A protein surface that mixes greasy side chains, charges and β-strand backbone poses a difficult chemical problem: a partner must shield nonpolar atoms from water without leaving buried polar groups unpaired. The DUF835 domain-containing protein from Thermococcus celer offered such a surface to a 94-residue minibinder.

Target sequence: MKKDLKSFWISNTICKHCIPPRTLLESLEELAEEELEVILIENLEALYLVAKDFKSFYLKLTKLRDLSIQKKHYLVLSVNKDILENGEWDILTSEFKYIP

Starting binder: MKKRKKKKLKPSELTEDEKKIFYAIASYLESKGASNPEENAEIYVEEEDDERVVVIVFPYEEGGLNRVLELLLVSYGDDLTVIFIPNDYFSSLN

Modelled complex:
Amino acid sequence: MKKDLKSFWISNTICKHCIPPRTLLESLEELAEEELEVILIENLEALYLVAKDFKSFYLKLTKLRDLSIQKKHYLVLSVNKDILENGEWDILTSEFKYIP
Amino acid sequence: MKKRKKKKLKPSELTEDEKKIFYAIASYLESKGASNPEENAEIYVEEEDDERVVVIVFPYEEGGLNRVLELLLVSYGDDLTVIFIPNDYFSSLN
């Protein structure tokens, strides 16, 4: 059992580590009270697919980042850039000054 | 735009926050069957204007194919936020 990392899979499927995309922020706010050190969120594609547009998707990610900073958690986001359209990856990484 | 040279680091040269993430991900990969991810990882850093970007590359084997997990760690002052891009690593749902 890894007590230094907790992983979540974004899905509407009922499973032990699944979080529905609609309630992602609320679920993580509740989890933050447990002093977790590393939070890994997988299958971010599910969140991208339900977003109204890329701007809405991006805004939700920034809210997750803000929450992790407030709660002092390490937030790790797994994203397959193949789901992103031209320019979206650049916008997503501009907040973090990604240098390839 | 010029490509900056990346400086290679040992795990001992990571900050305490970066170490926690590095070892947590390494342990996660080991639980998935990766061989010695901690020892086989390559770590690179670029620092500019009070920003620090660390790239960690974990090689691993899956289904007879060599694969790579790349982890991007970005620090702004005292806060650390992480984004990483797995090459097709998480595409399997089985």

All structures and outcomes here were computer predictions, not measurements. Initially, the binder's first helix lay against target Leu5, Val38, Leu40 and Tyr74, while a loop and the fourth strand ran beside target residues 74 to 79. Each mutant was built from, and compared with, the working design, the best one so far.

## Mutant 1: position 88

The mutation p.Asp88Glu lengthened an acid in the binder's fourth strand that only grazed target Asn80. The complex was predicted to hold as tightly as before, and the starting design was retained. Glu88 brushed target Lys81 and the binder shifted, trading some neighboring contacts for others, apparently without net benefit.

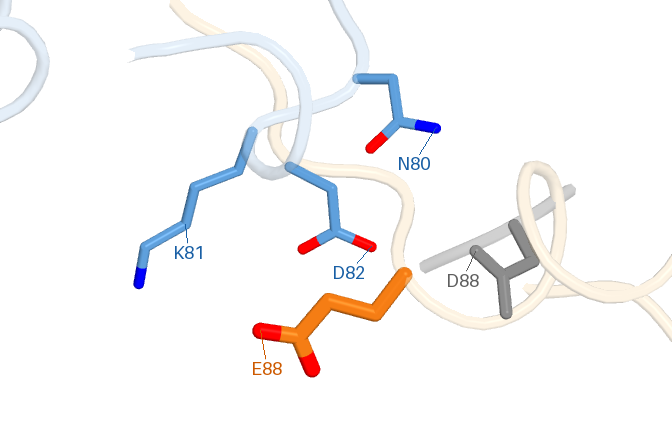
The p.Asp88Glu site near target Asn80, Lys81 and Asp82, with the old side chain gray, the new one orange and target residues blue. In every panel, a dashed line is a polar contact in that particular model; the discussion ignores those that don't recur across predictions.

## Mutant 2: position 25

In the binder's first helix, p.Ile25Val shortened a side chain that just reached target Leu5. Versus the working design, this was probably an equally good binder, and it was not adopted. The model could not place the mutant reliably, so the comparison was doubtful and had no structural explanation.

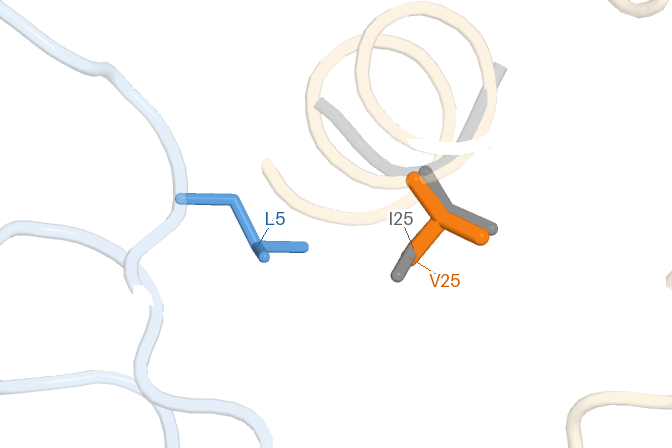
The p.Ile25Val site beside target Leu5.

## Mutant 3: positions 69 and 86

This mutant combined p.Leu69Arg, at a third-strand position without lasting target contact, and p.Pro86Leu, where the fourth strand rested on target Val79. The pair was predicted to strengthen binding greatly and became the working design. In a shifted pose, Arg69 formed a salt bridge with target Glu42, and Leu86 met target Trp89. Replacing proline also restored a backbone NH, which could aid strand pairing. Either mutation, or both, might have been responsible.

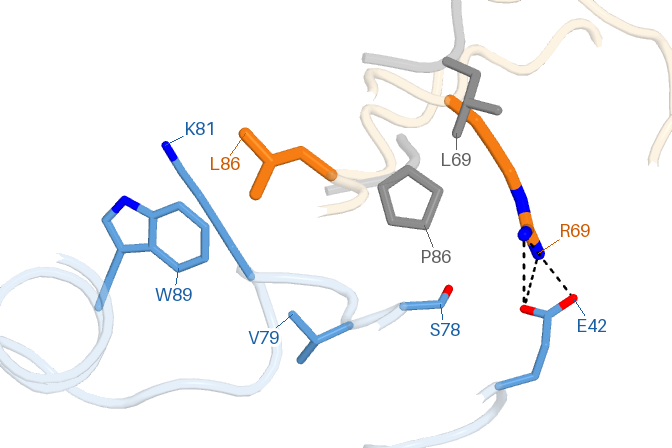
The p.Leu69Arg and p.Pro86Leu sites with target Glu42, Ser78, Val79, Lys81 and Trp89.

## Mutant 4: positions 24 and 27

Two helix mutations came together: p.Ala24Phe, where alanine touched target Leu5 and Val38, and p.Ser27Glu, where serine had no regular partner. In predicted binding, they were a step backward and were dropped. Phe24 reached the same residues as alanine, Glu27 found none, and binder Tyr28 lost target Leu5. The ring may have crowded the helix, though the glutamate could not be cleared of blame.

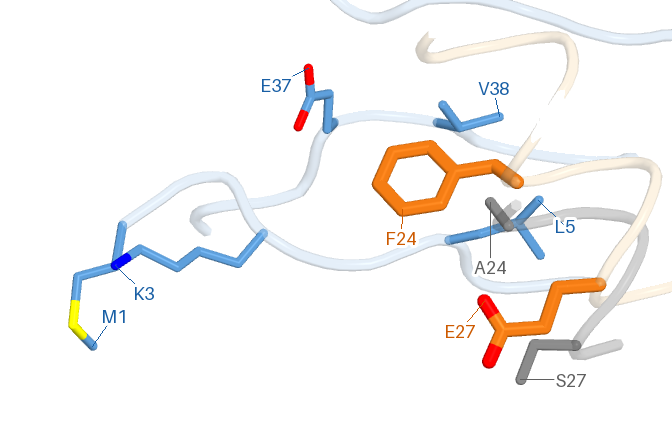
The p.Ala24Phe and p.Ser27Glu sites with target Lys3, Leu5, Glu37 and Val38.

## Mutant 5: position 83

The mutation p.Ile83Met altered a fourth-strand residue that skimmed target residues 74 to 77. Its computed effect on binding was neutral, so isoleucine stayed. Met83 settled against target Leu75 and Phe96, and binder Glu51 paired with target Lys97. The contacts did not explain why these additions brought no gain.

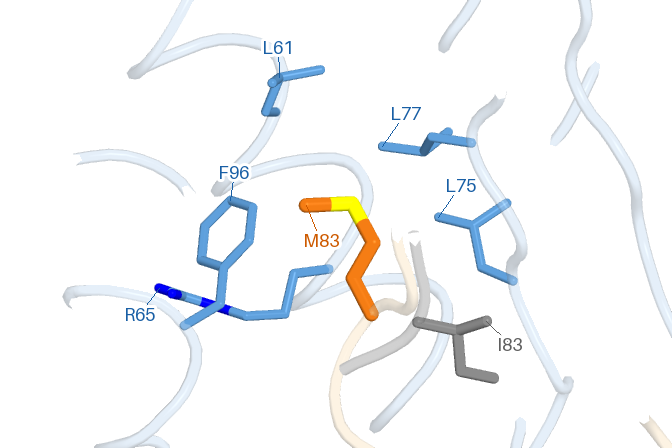
The p.Ile83Met site with target Leu75, Leu77 and Phe96, the old binder overlaid on the new pose.

## Mutant 6: position 83

Next, p.Ile83Leu exchanged the same loosely engaged isoleucine for its isomer. The modelled complex was about as tight as that of the working design, which remained unchanged. The binder shifted, and Leu83 leaned on target Leu77. At this stage, the position seemed to accept similarly sized aliphatic side chains interchangeably.

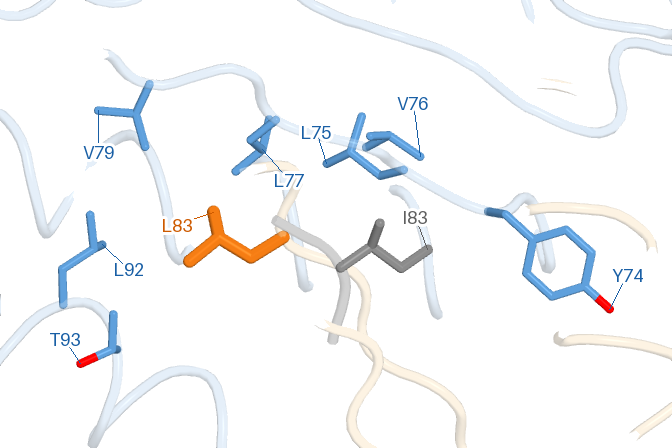
The p.Ile83Leu site with target Tyr74, Leu75, Val76 and Leu77.

## Mutant 7: position 82

In the loop preceding the binder's fourth strand, p.Val82Pro replaced a valine that touched target Phe96. The mutant was predicted to be the stronger binder and was carried forward. Pro82 lay against target Ile69 and Ile99 and made a backbone hydrogen bond with target Leu75, while binder Ile83 took over Phe96. Proline restricts backbone rotation, so it may have held the loop in a shape suited to strand pairing.

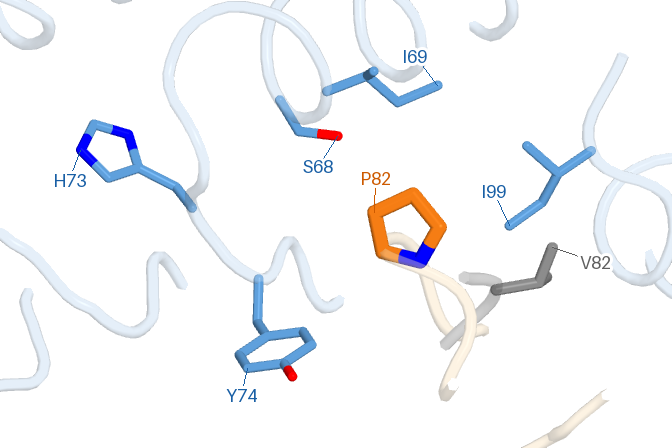
The p.Val82Pro site with target Ser68, Ile69 and Ile99, the old binder overlaid on the new pose.

## Mutant 8: position 85

The mutation p.Ile85Phe enlarged a fourth-strand side chain nestled among target Leu77, Trp89 and Phe96. The calculation predicted stronger binding, and phenylalanine joined the working design. Its ring kept those partners and also reached target Leu61 and Leu92. It probably filled a hydrophobic pocket that isoleucine had left partly empty.

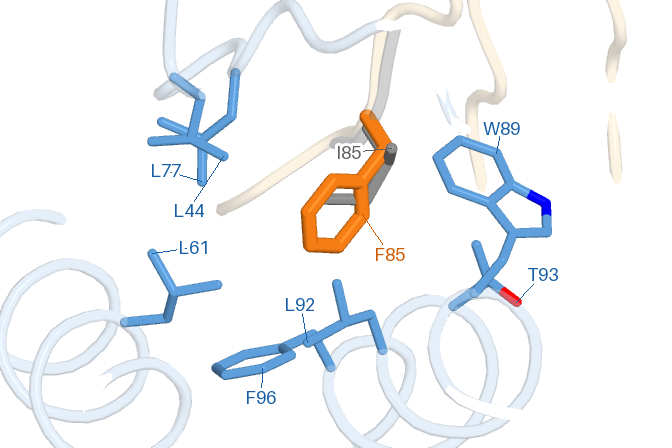
The p.Ile85Phe site among target Leu61, Leu77, Trp89, Leu92 and Phe96.

## Mutant 9: positions 83 and 88

Here p.Ile83Leu accompanied p.Asp88Met. Ile83 now touched target Arg65, Leu75, Leu77 and Phe96, while Asp88 sat near the like-charged target Glu42 and hydrogen-bonded through its backbone to target Val79. In predicted binding, the pair was a large step backward and was discarded. Both replacements kept their predecessors' partners, apart from the acid pairing, but the pose moved and binder Phe85 lost target Leu61. Leucine's earlier neutrality cast suspicion on methionine, although the binder had changed since that comparison.

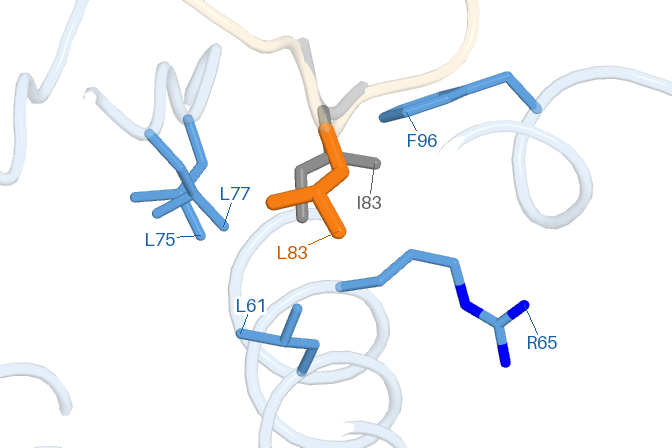
The p.Ile83Leu site with target Leu61, Arg65, Leu75, Leu77 and Phe96.

## Mutant 10: positions 76 and 83

The mutation p.Tyr76Lys removed a third-strand ring lying against target Lys97 and Tyr98, and p.Ile83Tyr placed a ring among target Arg65, Leu75, Leu77 and Phe96. The computed effect was a reduction in binding, and neither was kept. Lys76 scarcely reached Tyr98, and Tyr83 lost Leu77 and Phe96. Poorer nonpolar contact at either position could have accounted for the result.

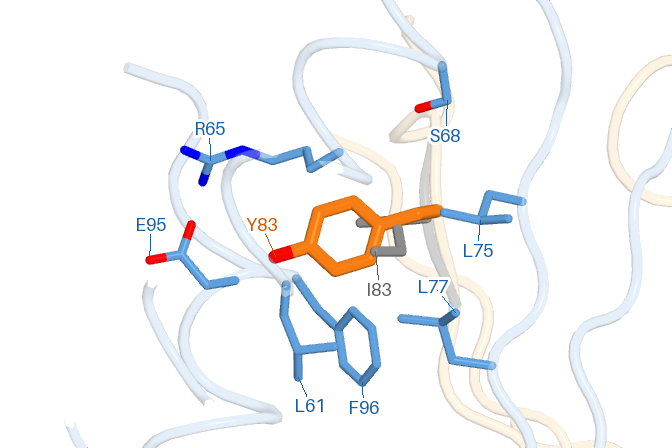
The p.Ile83Tyr site with target Arg65, Leu75, Leu77 and Phe96.

## Mutant 11: position 89

The mutation p.Tyr89Phe removed the hydroxyl from a fourth-strand residue in marginal contact with target Asn80. The complex was predicted to be less tight, so tyrosine stayed. Phe89 made the same faint contact, which left the loss unexplained.

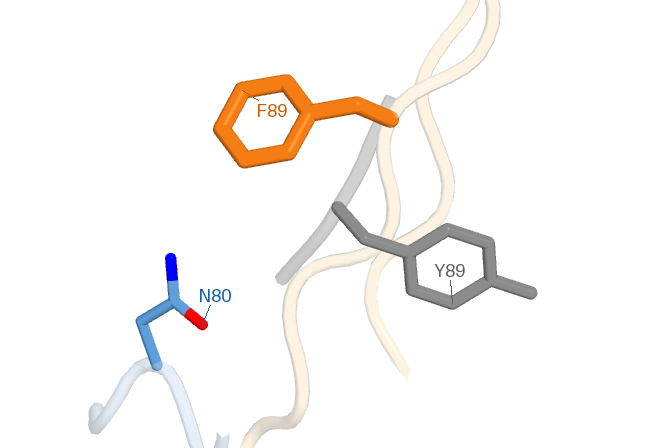
The p.Tyr89Phe site beside target Asn80, the old binder overlaid on the new pose.

## Mutant 12: positions 82 and 86

This mutant paired p.Pro82Leu with p.Leu86Phe. Pro82 touched target Ile69 and Leu86 touched target Val76 and Ser78; between them, their backbones hydrogen-bonded to target Leu75, Leu77 and Val79. The mutant was predicted to be a much weaker binder and was set aside. The pose shifted, with Leu82 moving to target Thr93 and Phe96, and Phe86 to target Val79, Lys81 and Trp89. Both positions lost their backbone bonds, suggesting disrupted strand pairing, though neither mutation was tested alone.

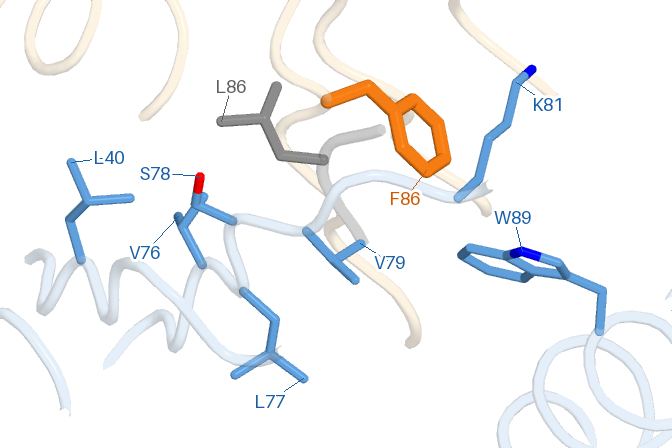
The p.Leu86Phe site with target Val76, Ser78, Val79, Lys81 and Trp89.

## Mutant 13: position 85

The mutation p.Phe85Glu put an acid in place of the ring enclosed by target Leu61, Leu77, Trp89, Leu92 and Phe96. It was predicted to weaken binding severely and was rejected. No dependable pose emerged, so new contacts were unknown. Burying a carboxylate among nonpolar residues would cost its hydration and offer no countercharge, a likely cause.

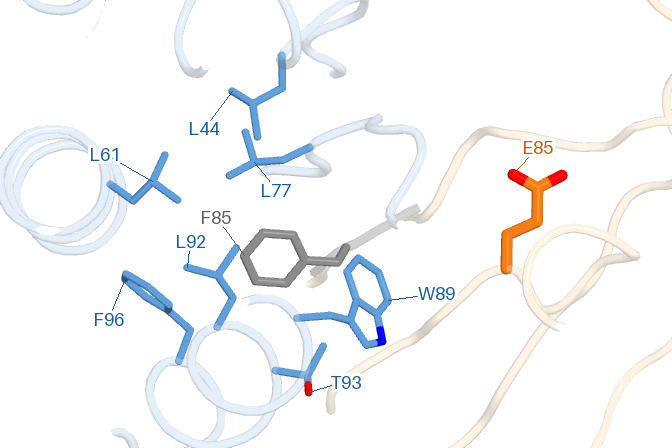
The p.Phe85Glu site with target Leu61, Leu77, Trp89 and Phe96, the mutant overlaid on the earlier design's pose.

## Mutant 14: position 81

In the binder's loop, p.Thr81Pro replaced a threonine touching target Lys97 and Ile99. In predicted binding, it was an improvement and entered the working design. Pro81 retained only Lys97, but binder Pro82 gained target Arg65 and binder Ala24 regained target Val38. The benefit plausibly came from stiffening the loop with consecutive prolines.

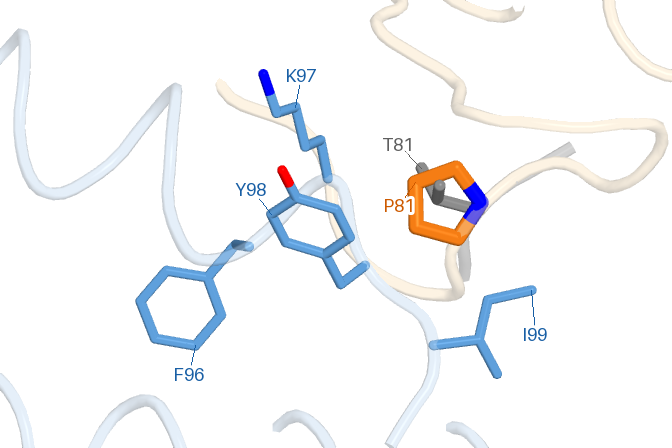
The p.Thr81Pro site with target Phe96, Lys97, Tyr98 and Ile99.

## Mutant 15: position 87

The mutation p.Asn87Ile altered a fourth-strand residue that touched target Lys81 and Trp89 and hydrogen-bonded to the Lys81 backbone. The computed effect was a large reduction in binding, so asparagine stayed. Ile87 touched both residues but could not make the side-chain hydrogen bond, and the binder's loop lost contacts. A new backbone bond between binder Asp88 and target Lys81 apparently did not compensate for the missing amide.

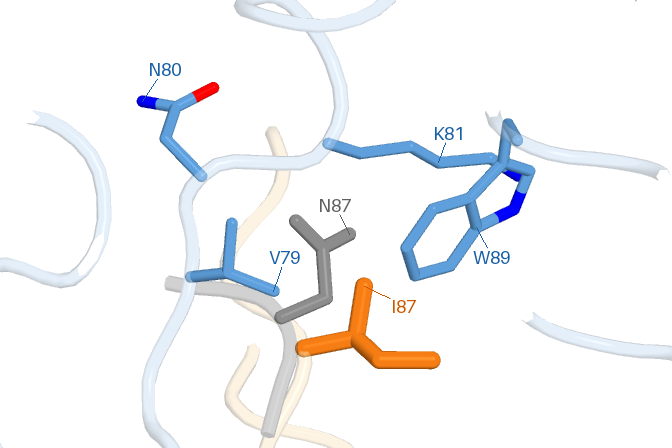
The p.Asn87Ile site with target Val79, Asn80, Lys81 and Trp89.

## Mutant 16: position 28

The mutation p.Tyr28Val shortened a helix residue that covered target Leu5, Ser7 and Leu40 and hydrogen-bonded to target Glu42. The modelled complex was far less tight, and the mutation was abandoned. Val28 reached only Leu5 and Leu40. Although binder Lys32 now paired with Glu42, that salt bridge seemingly could not replace tyrosine's broad ring and hydroxyl.

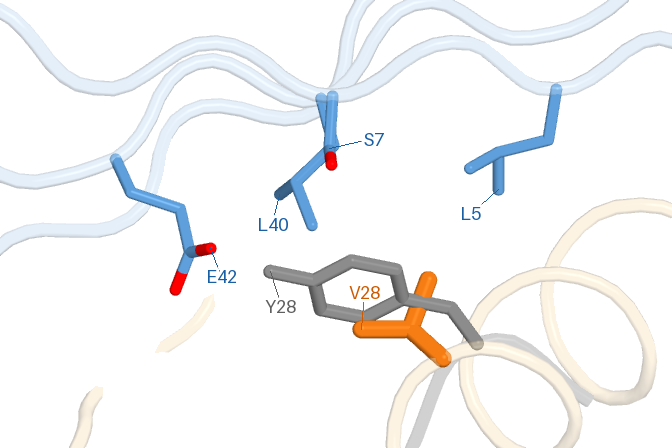
The p.Tyr28Val site with target Leu5, Ser7, Leu40 and Glu42.

## Mutant 17: position 85

The mutation p.Phe85Trp enlarged the ring held by target Leu61, Leu77, Trp89, Leu92, Thr93 and Phe96. The mutant was predicted to be the weaker binder, so phenylalanine remained. Trp85 reached target Leu44 and Val79 but lost Phe96. The indole may have been too large to sit well where phenylalanine fitted.

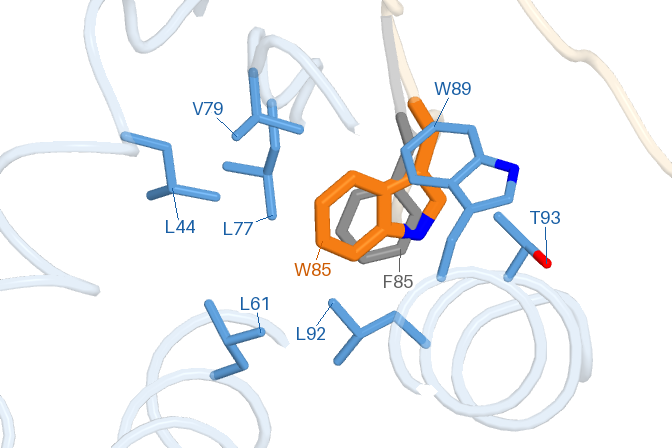
The p.Phe85Trp site with target Leu44, Leu61, Leu77, Val79 and Trp89.

## What the predictions favored

The best design was mutant 14, carrying p.Leu69Arg, p.Thr81Pro, p.Val82Pro, p.Ile85Phe and p.Pro86Leu. It was predicted to bind far better than the starting design, and its interface was modelled with confidence.

Final binder: MKKRKKKKLKPSELTEDEKKIFYAIASYLESKGASNPEENAEIYVEEEDDERVVVIVFPYEEGGLNRVRELLLVSYGDDLPPIFFLNDYFSSLN

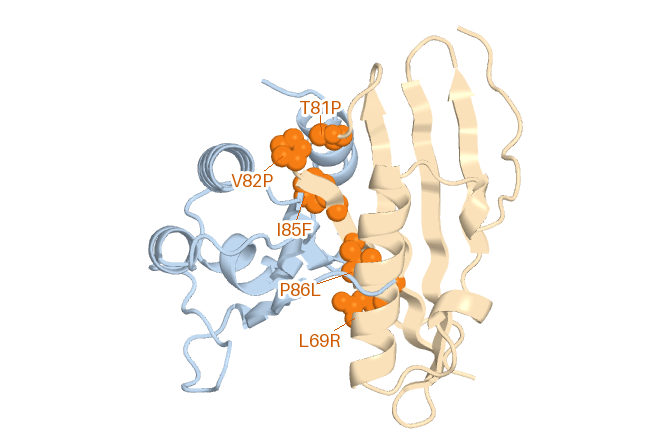
The final complex, with the target pale blue, the binder pale orange and side chains differing from the start as orange spheres.

The predictions favored a binder strand paired with the backbone of target Leu75, Leu77 and Val79, entered through prolines at binder positions 81 and 82. Along it, they favored an aliphatic residue at 83, phenylalanine at 85 to fill the pocket, and asparagine at 87 to hydrogen-bond with target Lys81. Tyrosine at binder position 28 suited the target patch from Leu5 to Glu42, and tyrosine was preferred to phenylalanine at 89 for unclear reasons. Binder Arg69, opposite target Glu42, and binder Leu86 were supported only as a pair.

The predictions disfavored an acid or an oversized ring at binder position 85, a small side chain at 28, and a nonpolar replacement at 87. Evidence against bulky rings at 24, 83 and 86, leucine at 82, lysine at 76 and methionine at 88 was less direct, because each came with a second mutation.